The target is a KGK family protein from Cyanophyceae, possibly a single domain of it.

Target sequence: MNNKFEPLNSEDAVLSIENSQERVLIHEPMFKVGKLLKTMKSRVIEIDINSFEKQEDWIKQKKKWLDEGVSCEVMKPGGNWQKGKVRVKVTLEFSPDEPINPPSPLDDLRQKIQETEN

The starting binder is a 93-residue minibinder: SEEAELKRLVREVNDAKDELLAVVAGLPEKEQQDYNESIQAEMEDAAQAVREAMQAGDNKEEEIQIAKAELRSTIRAFRLMAAKAERRVRELQ

Modelled complex:
């Protein structure tokens, strides 16, 4: 069993989740990675998904949670109040069940097989 | 113009949808329902983006660019779904 998860950053990629009981936030079986990412980010900062791309000031303030950080103070047990910034990182990761065959060697092999199968 | 390009992208979305549905018709009914549900969701998102661009006031240029990006993304998604469906049809042979 392969447990190696890697970033899934391609927003135009399509996810397909056949088991409806495993779906969260987006309930159709197939959807874009970017839609899921935007939905998660919107939910975290409490804005409507259709507002995510808007350039309004109040939206920009909430979006600080996702990149610049929000000014705050934090008190850790045993410490003192510290000024700083807090933010949230929202990412997706993918772990393939089987390695993707390298295209060069496999393409060459497939071509040779097809040429001999007349 | 920006409006002409937007209209062209709407036509391309519909063309991509029609090509996808043609492939999907070759699948078992349960699998067709999954594709239909996903296609409907994508079309609703695309239509919403276009409506927001058409209804925009001061920020109309920005909304049009957002809608164009959404339409291009939808076209690509339908192409990927079609490739998946085509592979599945071949597997069922």
């Amino acid at each position: 069993m392969n447990n190696k998860f890697e970033p899934l950053n391609s927003e135009d990629a399509v996810l397909s989740i056949e088991n409806s009981q495993e779906r969260v936030l987006i309930h159709e079986p197939m959807f874009k990675v970017g839609k899921l990412l935007k939905t998660m980010k919107s939910r975290v900062i409490e804005i409507d998904i259709n507002s995510f791309e808007k350039q309004e000031d109040w939206i920009k303030q909430k979006k600080k949670w996702l990149d610049e950080g929000v000014s705050c103070e934090v008190m850790k047990p045993g410490g003192n109040w510290q000024k700083g910034k807090v933010r949230v990182k929202v990412t997706l990761e993918f772990s393939p069940d089987e390695p993707i065959n390298p295209p060069s060697p496999l393409d060459d092999l497939r071509q040779k097989i097809q040429e001999t199968e007349n | 113009s920006e409006e002409a390009e937007l209209k062209r992208l709407v036509r391309e979305v519909n063309d991509a949808k029609d090509e996808l549905l043609a492939v999907v018709a070759g699948l078992p009914e349960k699998e067709q329902q999954d594709y239909n549900e996903s296609i409907q969701a994508e079309m609703e998102d695309a239509a919403q983006a276009v409506r927001e661009a058409m209804q925009a006031g001061d920020n109309k240029e920005e909304e049009i660019q957002i809608a164009k990006a959404e339409l291009r993304s939808t076209i690509r998604a339908f192409r990927l779904m079609a490739a998946k469906a085509e592979r599945r049809v071949r597997e069922l042979q």

The target site spans strands (Val14, Ser16, Met30 to Lys32), helices (Lys35, Lys38, Asn50) and loops (Asp12, His27 to Pro29, Glu53 to Gln55). The binder meets it with helices 2 and 3. All structures and binding effects here come from computational prediction, not measurement. Each design changes the reference, the best binder so far.

## Design 1

On helix 2, Asp34 rests against target Pro29 and Asp45 forms a salt bridge with target Lys35. What do Asp34Tyr and Asp45Glu do?

Result: The design scores below the reference. Tyr34 adds a hydrogen bond to target Ser16 and Glu45 keeps the bridge, but binder Glu37 leaves target Glu28. The larger side chains may disturb the helix's fit.

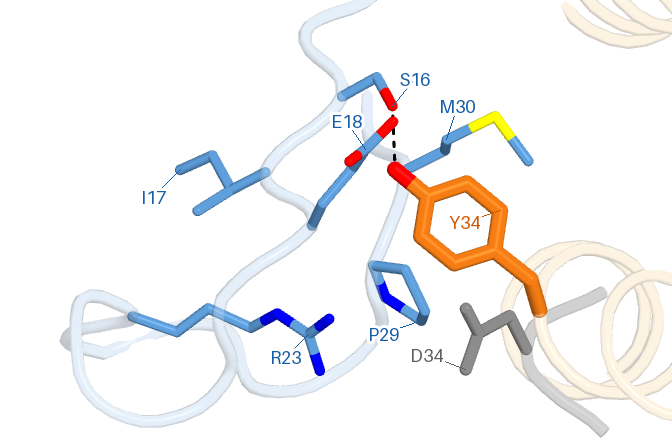
Asp34Tyr near target Ser16, Glu18, Pro29 and Met30, with the old side chain gray, the new orange and the target blue. Each close-up shows one of several predicted models, with close polar atoms joined by dashes; only those that persist from model to model count as bonds in the text.

## Design 2

Gln48 on helix 2 grazes target Asn50, while Arg76 on helix 3 pairs with target Asp12. How do Gln48Phe and Arg76Lys fare?

Result: The pair is predicted to stabilize the complex and is carried forward. Phe48 lies against Asn50, and Lys76 packs against Asp12 while preserving the salt bridge. Closer packing at either position could explain the gain.

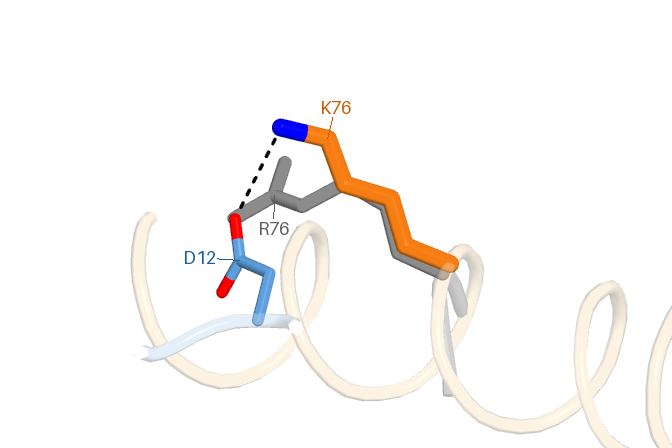
Arg76Lys beside target Asp12.

## Design 3

Glu42 on helix 2 bridges to target Lys32, as Lys76 does to target Asp12. What happens with Glu42Gln and Lys76Thr?

Result: The design scores level with the reference, which stays. Both bridges disappear, but binder Thr74 gains a hydrogen bond to Lys32, perhaps compensating.

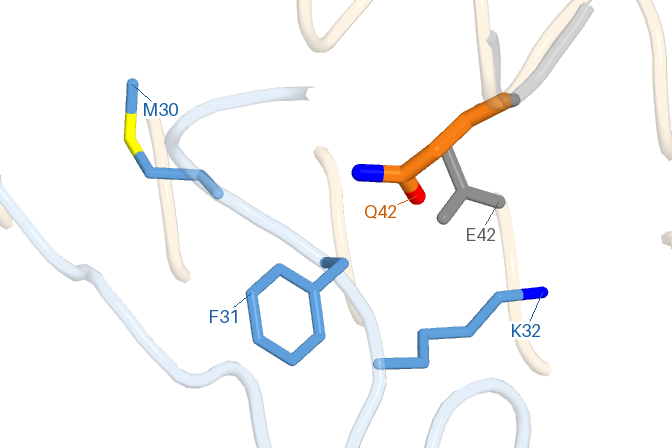
Glu42Gln near target Met30, Phe31 and Lys32.

## Design 4

On helix 3, Leu80 contacts target Val14 and Lys84 lies along target Met30. Do Leu80Lys and Lys84Arg suit these strands?

Result: They are predicted to destabilize the complex. Lys80 still touches Val14 and hydrogen-bonds to the target's Asp12 backbone, while Arg84 leaves Met30 for target Ser16. The new polar contacts may not repay weaker nonpolar packing.

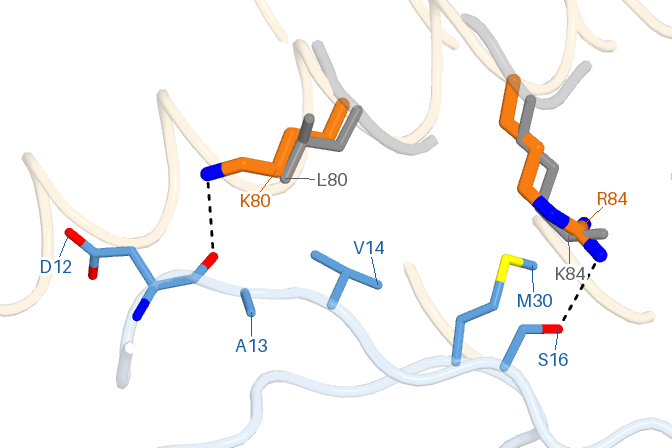
Leu80Lys and Lys84Arg near target Asp12, Val14, Ser16 and Met30.

## Design 5

Ser38 on helix 2 sits against target Met30 and hydrogen-bonds to its backbone, while Asp45 pairs with target Lys35. What follows from Ser38Trp and Asp45Gln?

Result: The design scores far below the reference, with no reliable binding arrangement. Tryptophan may be too bulky for serine's place, and glutamine cannot form a salt bridge.

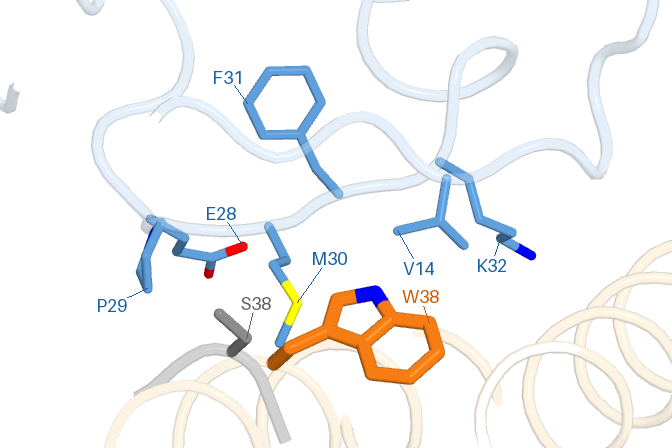
Ser38Trp near target Val14 and Glu28 to Lys32.

## Design 6

What if the same contacts, with target Met30 and Lys35, are altered by Ser38Arg and Asp45Gln?

Result: A large destabilization is predicted, and the binder's placement is uncertain. Arginine is flexible but still much larger than serine. Because Asp45Gln recurs, position 38 cannot take the blame alone.

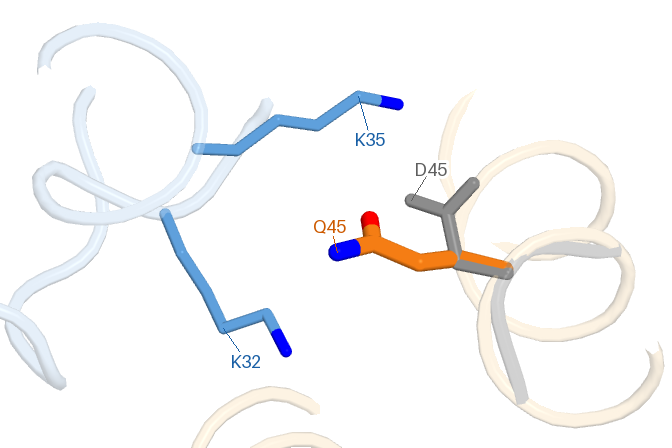
Asp45Gln near target Lys32 and Lys35, with the variant overlaid on the earlier design's pose.

## Design 7

Ala41 on helix 2 touches target Glu28, and Lys84 touches target Met30. How does the interface respond to Ala41Trp and Lys84Trp?

Result: This design falls far below the reference and yields no dependable model of the complex. Crowding is plausible, especially where only alanine's methyl group sat.

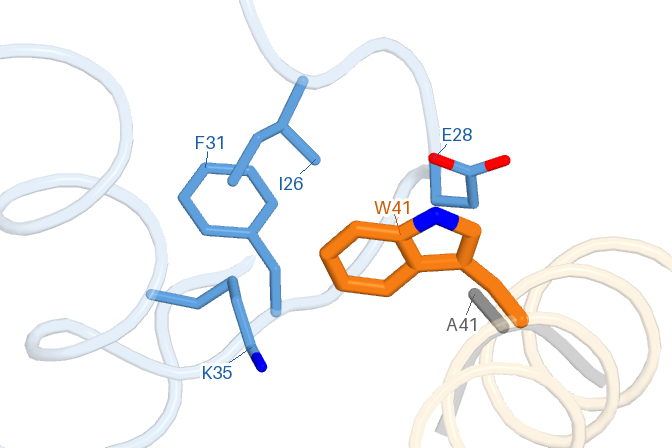
Ala41Trp near target Ile26, Glu28, Phe31 and Lys35.

## Design 8

Asp45Trp and Lys84Asn replace the partners of target Lys35 and Met30, respectively. What is the effect?

Result: The changes are predicted to destabilize the complex greatly. Trp45 meets target Ile49, Asn84 has no lasting partner, and binder Glu42 nears the like-charged target Glu28. New contacts, including binder Glu70 with target Lys38, apparently cannot replace those lost.

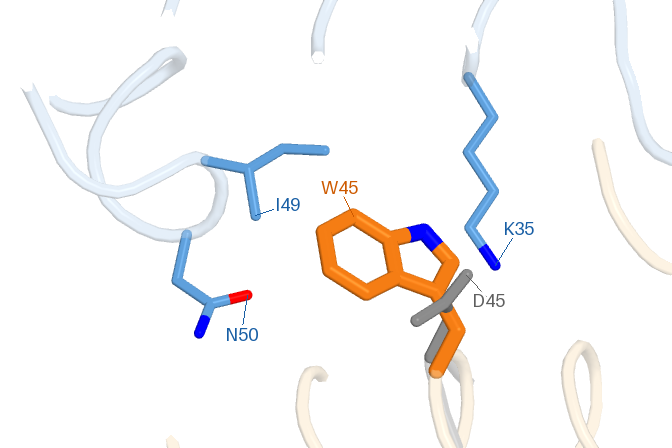
Asp45Trp near target Lys35, Ile49 and Asn50.

## Design 9

Ser38 hydrogen-bonds to the target's Met30 backbone, and Glu62 on helix 3 to target Gln55. Where do Ser38Ile and Glu62Lys lead?

Result: The design scores far below the reference, and its binding mode is unresolved. Branched isoleucine lacks serine's hydroxyl and may crowd the backbone, though the charge reversal at 62 could also matter.

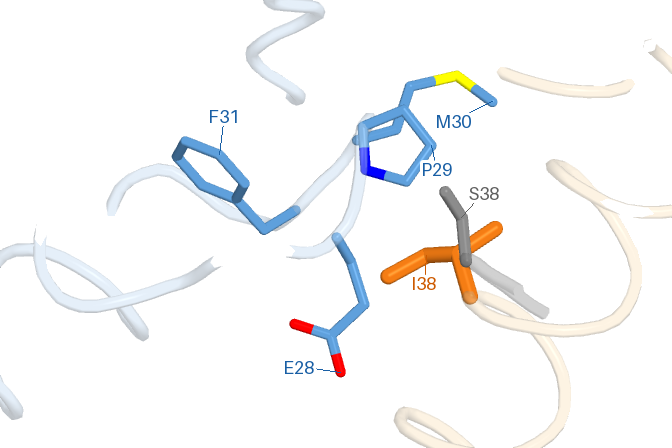
Ser38Ile near target Glu28 to Phe31.

## Design 10

On helix 2, Glu42 pairs with target Lys32, while Ala49 has no regular partner. What do Glu42Met and Ala49Leu bring?

Result: Scoring above the reference, this design replaces it. Met42 packs against target Phe31, binder Thr74 hydrogen-bonds to Lys32, and Asp45 settles against target Lys35. Leu49 makes no consistent contact. Methionine plausibly suits the aromatic ring, although neither change is tested alone.

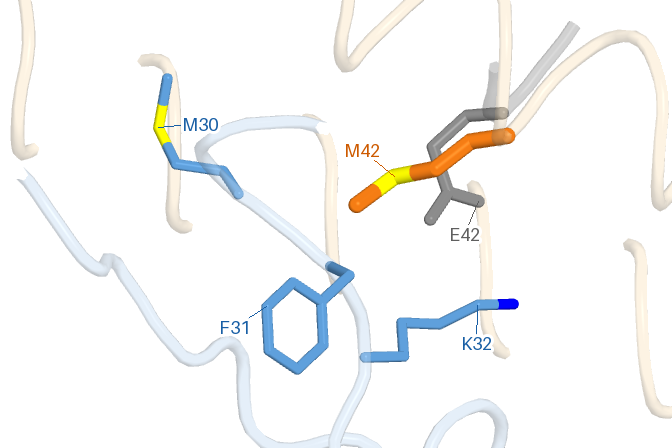
Glu42Met near target Met30, Phe31 and Lys32.

## Design 11

Glu52 on helix 2 brushes target Lys54, and loop residue Asn59 touches target Gln55. Do Glu52Asp and Asn59Ser matter?

Result: Predicted stability is essentially unchanged, so the reference stands. Neither shorter side chain holds a contact, suggesting that these edge interactions contribute little.

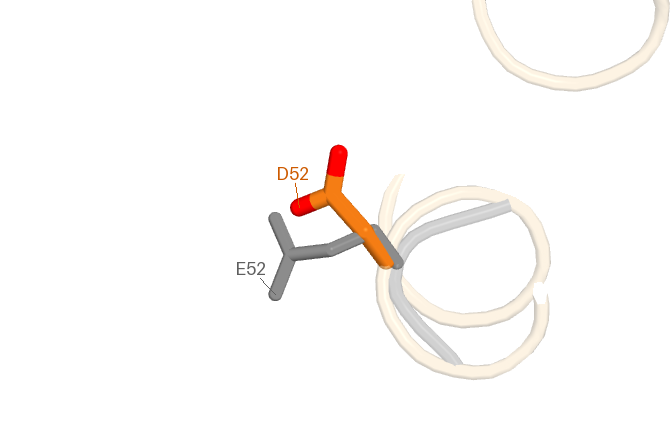
Glu52Asp, with the old binder overlaid on the new pose and no target residue close enough to draw.

## Design 12

Asn59 contacts target Gln55, and Glu63 on helix 3 just reaches target Glu53. How about Asn59Ser with Glu63Met?

Result: Together they are predicted to stabilize the complex, and both are kept. Ser59 touches Gln55, Met63 lies across Glu53 and Gln55, and binder Leu49 now reaches Glu53. Binder Asp45 nears the like-charged target Glu28. Replacing an acid beside Glu53 with nonpolar packing likely helps, since Asn59Ser brought no gain with Glu52Asp.

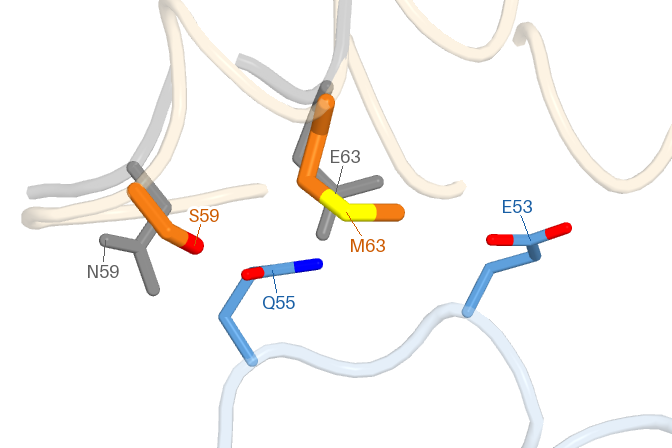
Glu63Met and Asn59Ser beside target Glu53 and Gln55.

## Design 13

Asp45 pairs with target Lys35 but lies near target Glu28, while Ser73 on helix 3 hydrogen-bonds to target Asp12 and Lys32. What comes of Asp45Gln and Ser73Leu?

Result: The design scores far below the reference. Gln45 only skims target Lys38 and Asn50, and Leu73 rests against target Glu11 and Asp12. Losing the bridge and hydrogen bonds probably outweighs any relief from repulsion.

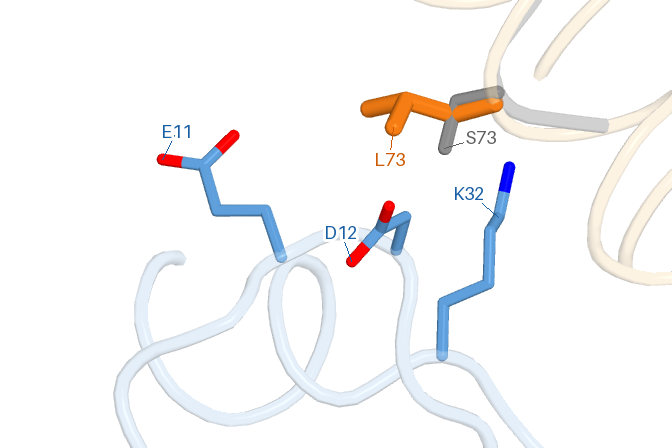
Ser73Leu near target Glu11, Asp12 and Lys32.

## Design 14

Asp34 touches target Pro29, and Glu70 on helix 3 bridges to target Lys32. How do Asp34Glu and Glu70Lys compare?

Result: Marked destabilization is predicted. Glu34 retains its contact, but Lys70 faces target Lys32 and Lys38, and binder Lys76 loses its packing against target Asp12. Turning attraction into repulsion is the likely cause.

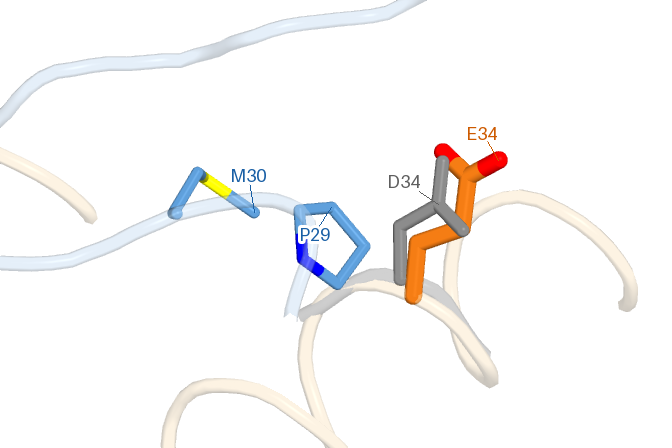
Asp34Glu near target Pro29 and Met30.

## Design 15

Leu6 on helix 1 has no stable target contact, and Asp34 rests against target Pro29. What do Leu6Val and Asp34Leu do?

Result: The score is about the same, and the reference remains. Val6 stays off the interface and Leu34 still touches Pro29, a contact that seems not to need charge.

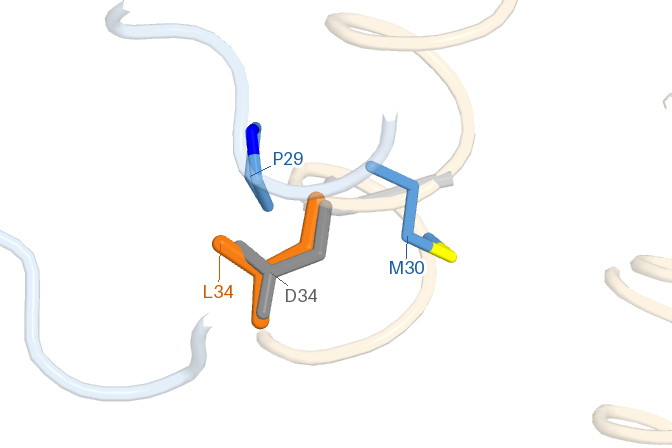
Asp34Leu near target Pro29 and Met30.

## Design 16

On helix 2, Tyr35 and Ser38 both contact target Met30, the serine also bonding to its backbone. What happens with Tyr35Leu and Ser38Tyr?

Result: The design lands far below the reference, without a trustworthy docked structure. A ring at 38 may not fit, and leucine may cover Met30 less well.

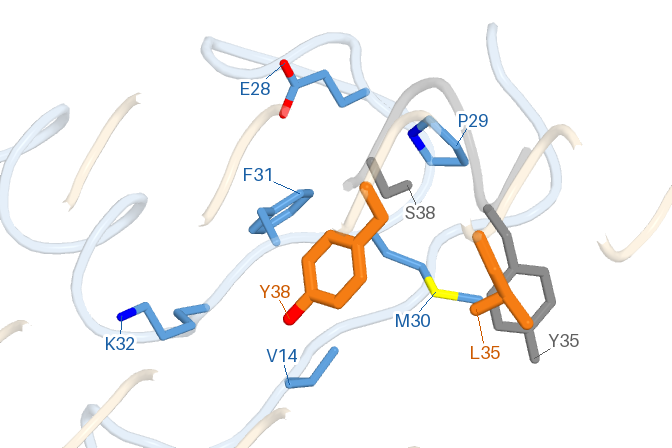
Ser38Tyr and Tyr35Leu near target Val14 and Glu28 to Lys32.

## What the target wants

Design 12 is the best overall and scores far above the start. It carries Glu42Met, Gln48Phe, Ala49Leu, Asn59Ser, Glu63Met and Arg76Lys.

Final sequence: SEEAELKRLVREVNDAKDELLAVVAGLPEKEQQDYNESIQAMMEDAAFLVREAMQAGDSKEEMIQIAKAELRSTIKAFRLMAAKAERRVRELQ

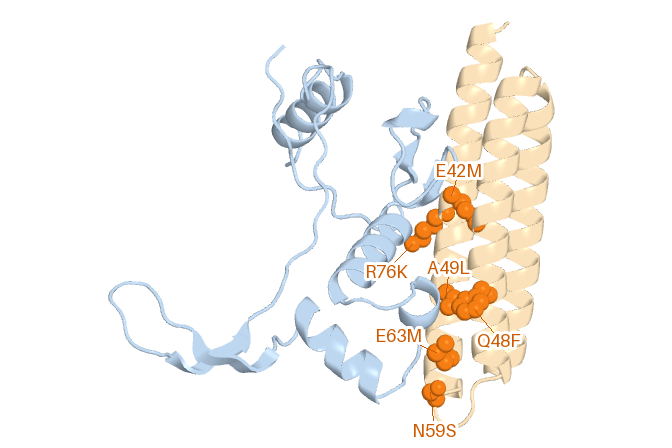
The final complex, with the target pale blue, the binder pale orange and changed side chains as orange spheres.

Because changes came in pairs, individual roles are inferred. The predictions favor small binder residues against the target's Glu28 to Met30 stretch: Ser38, with its backbone hydrogen bond, and Ala41. They favor covering target Met30 with Tyr35, Met81 and Lys84, and target Val14 with Leu80.

They also favor matched polar partners: binder Asp45 for target Lys35, Glu70 and Thr74 for Lys32, and Ser73 and Lys76 for Asp12. The gains come with nonpolar packing: binder Met42 on target Phe31, Phe48 on Asn50, and Leu49 and Met63 on Glu53.

Binder positions 6, 52 and 59 appear tolerant, and 34 accepts leucine. The predictions argue against bulk at 38 or 41, positive charge at 70, and replacing Asp45, Ser73, Leu80 or Lys84.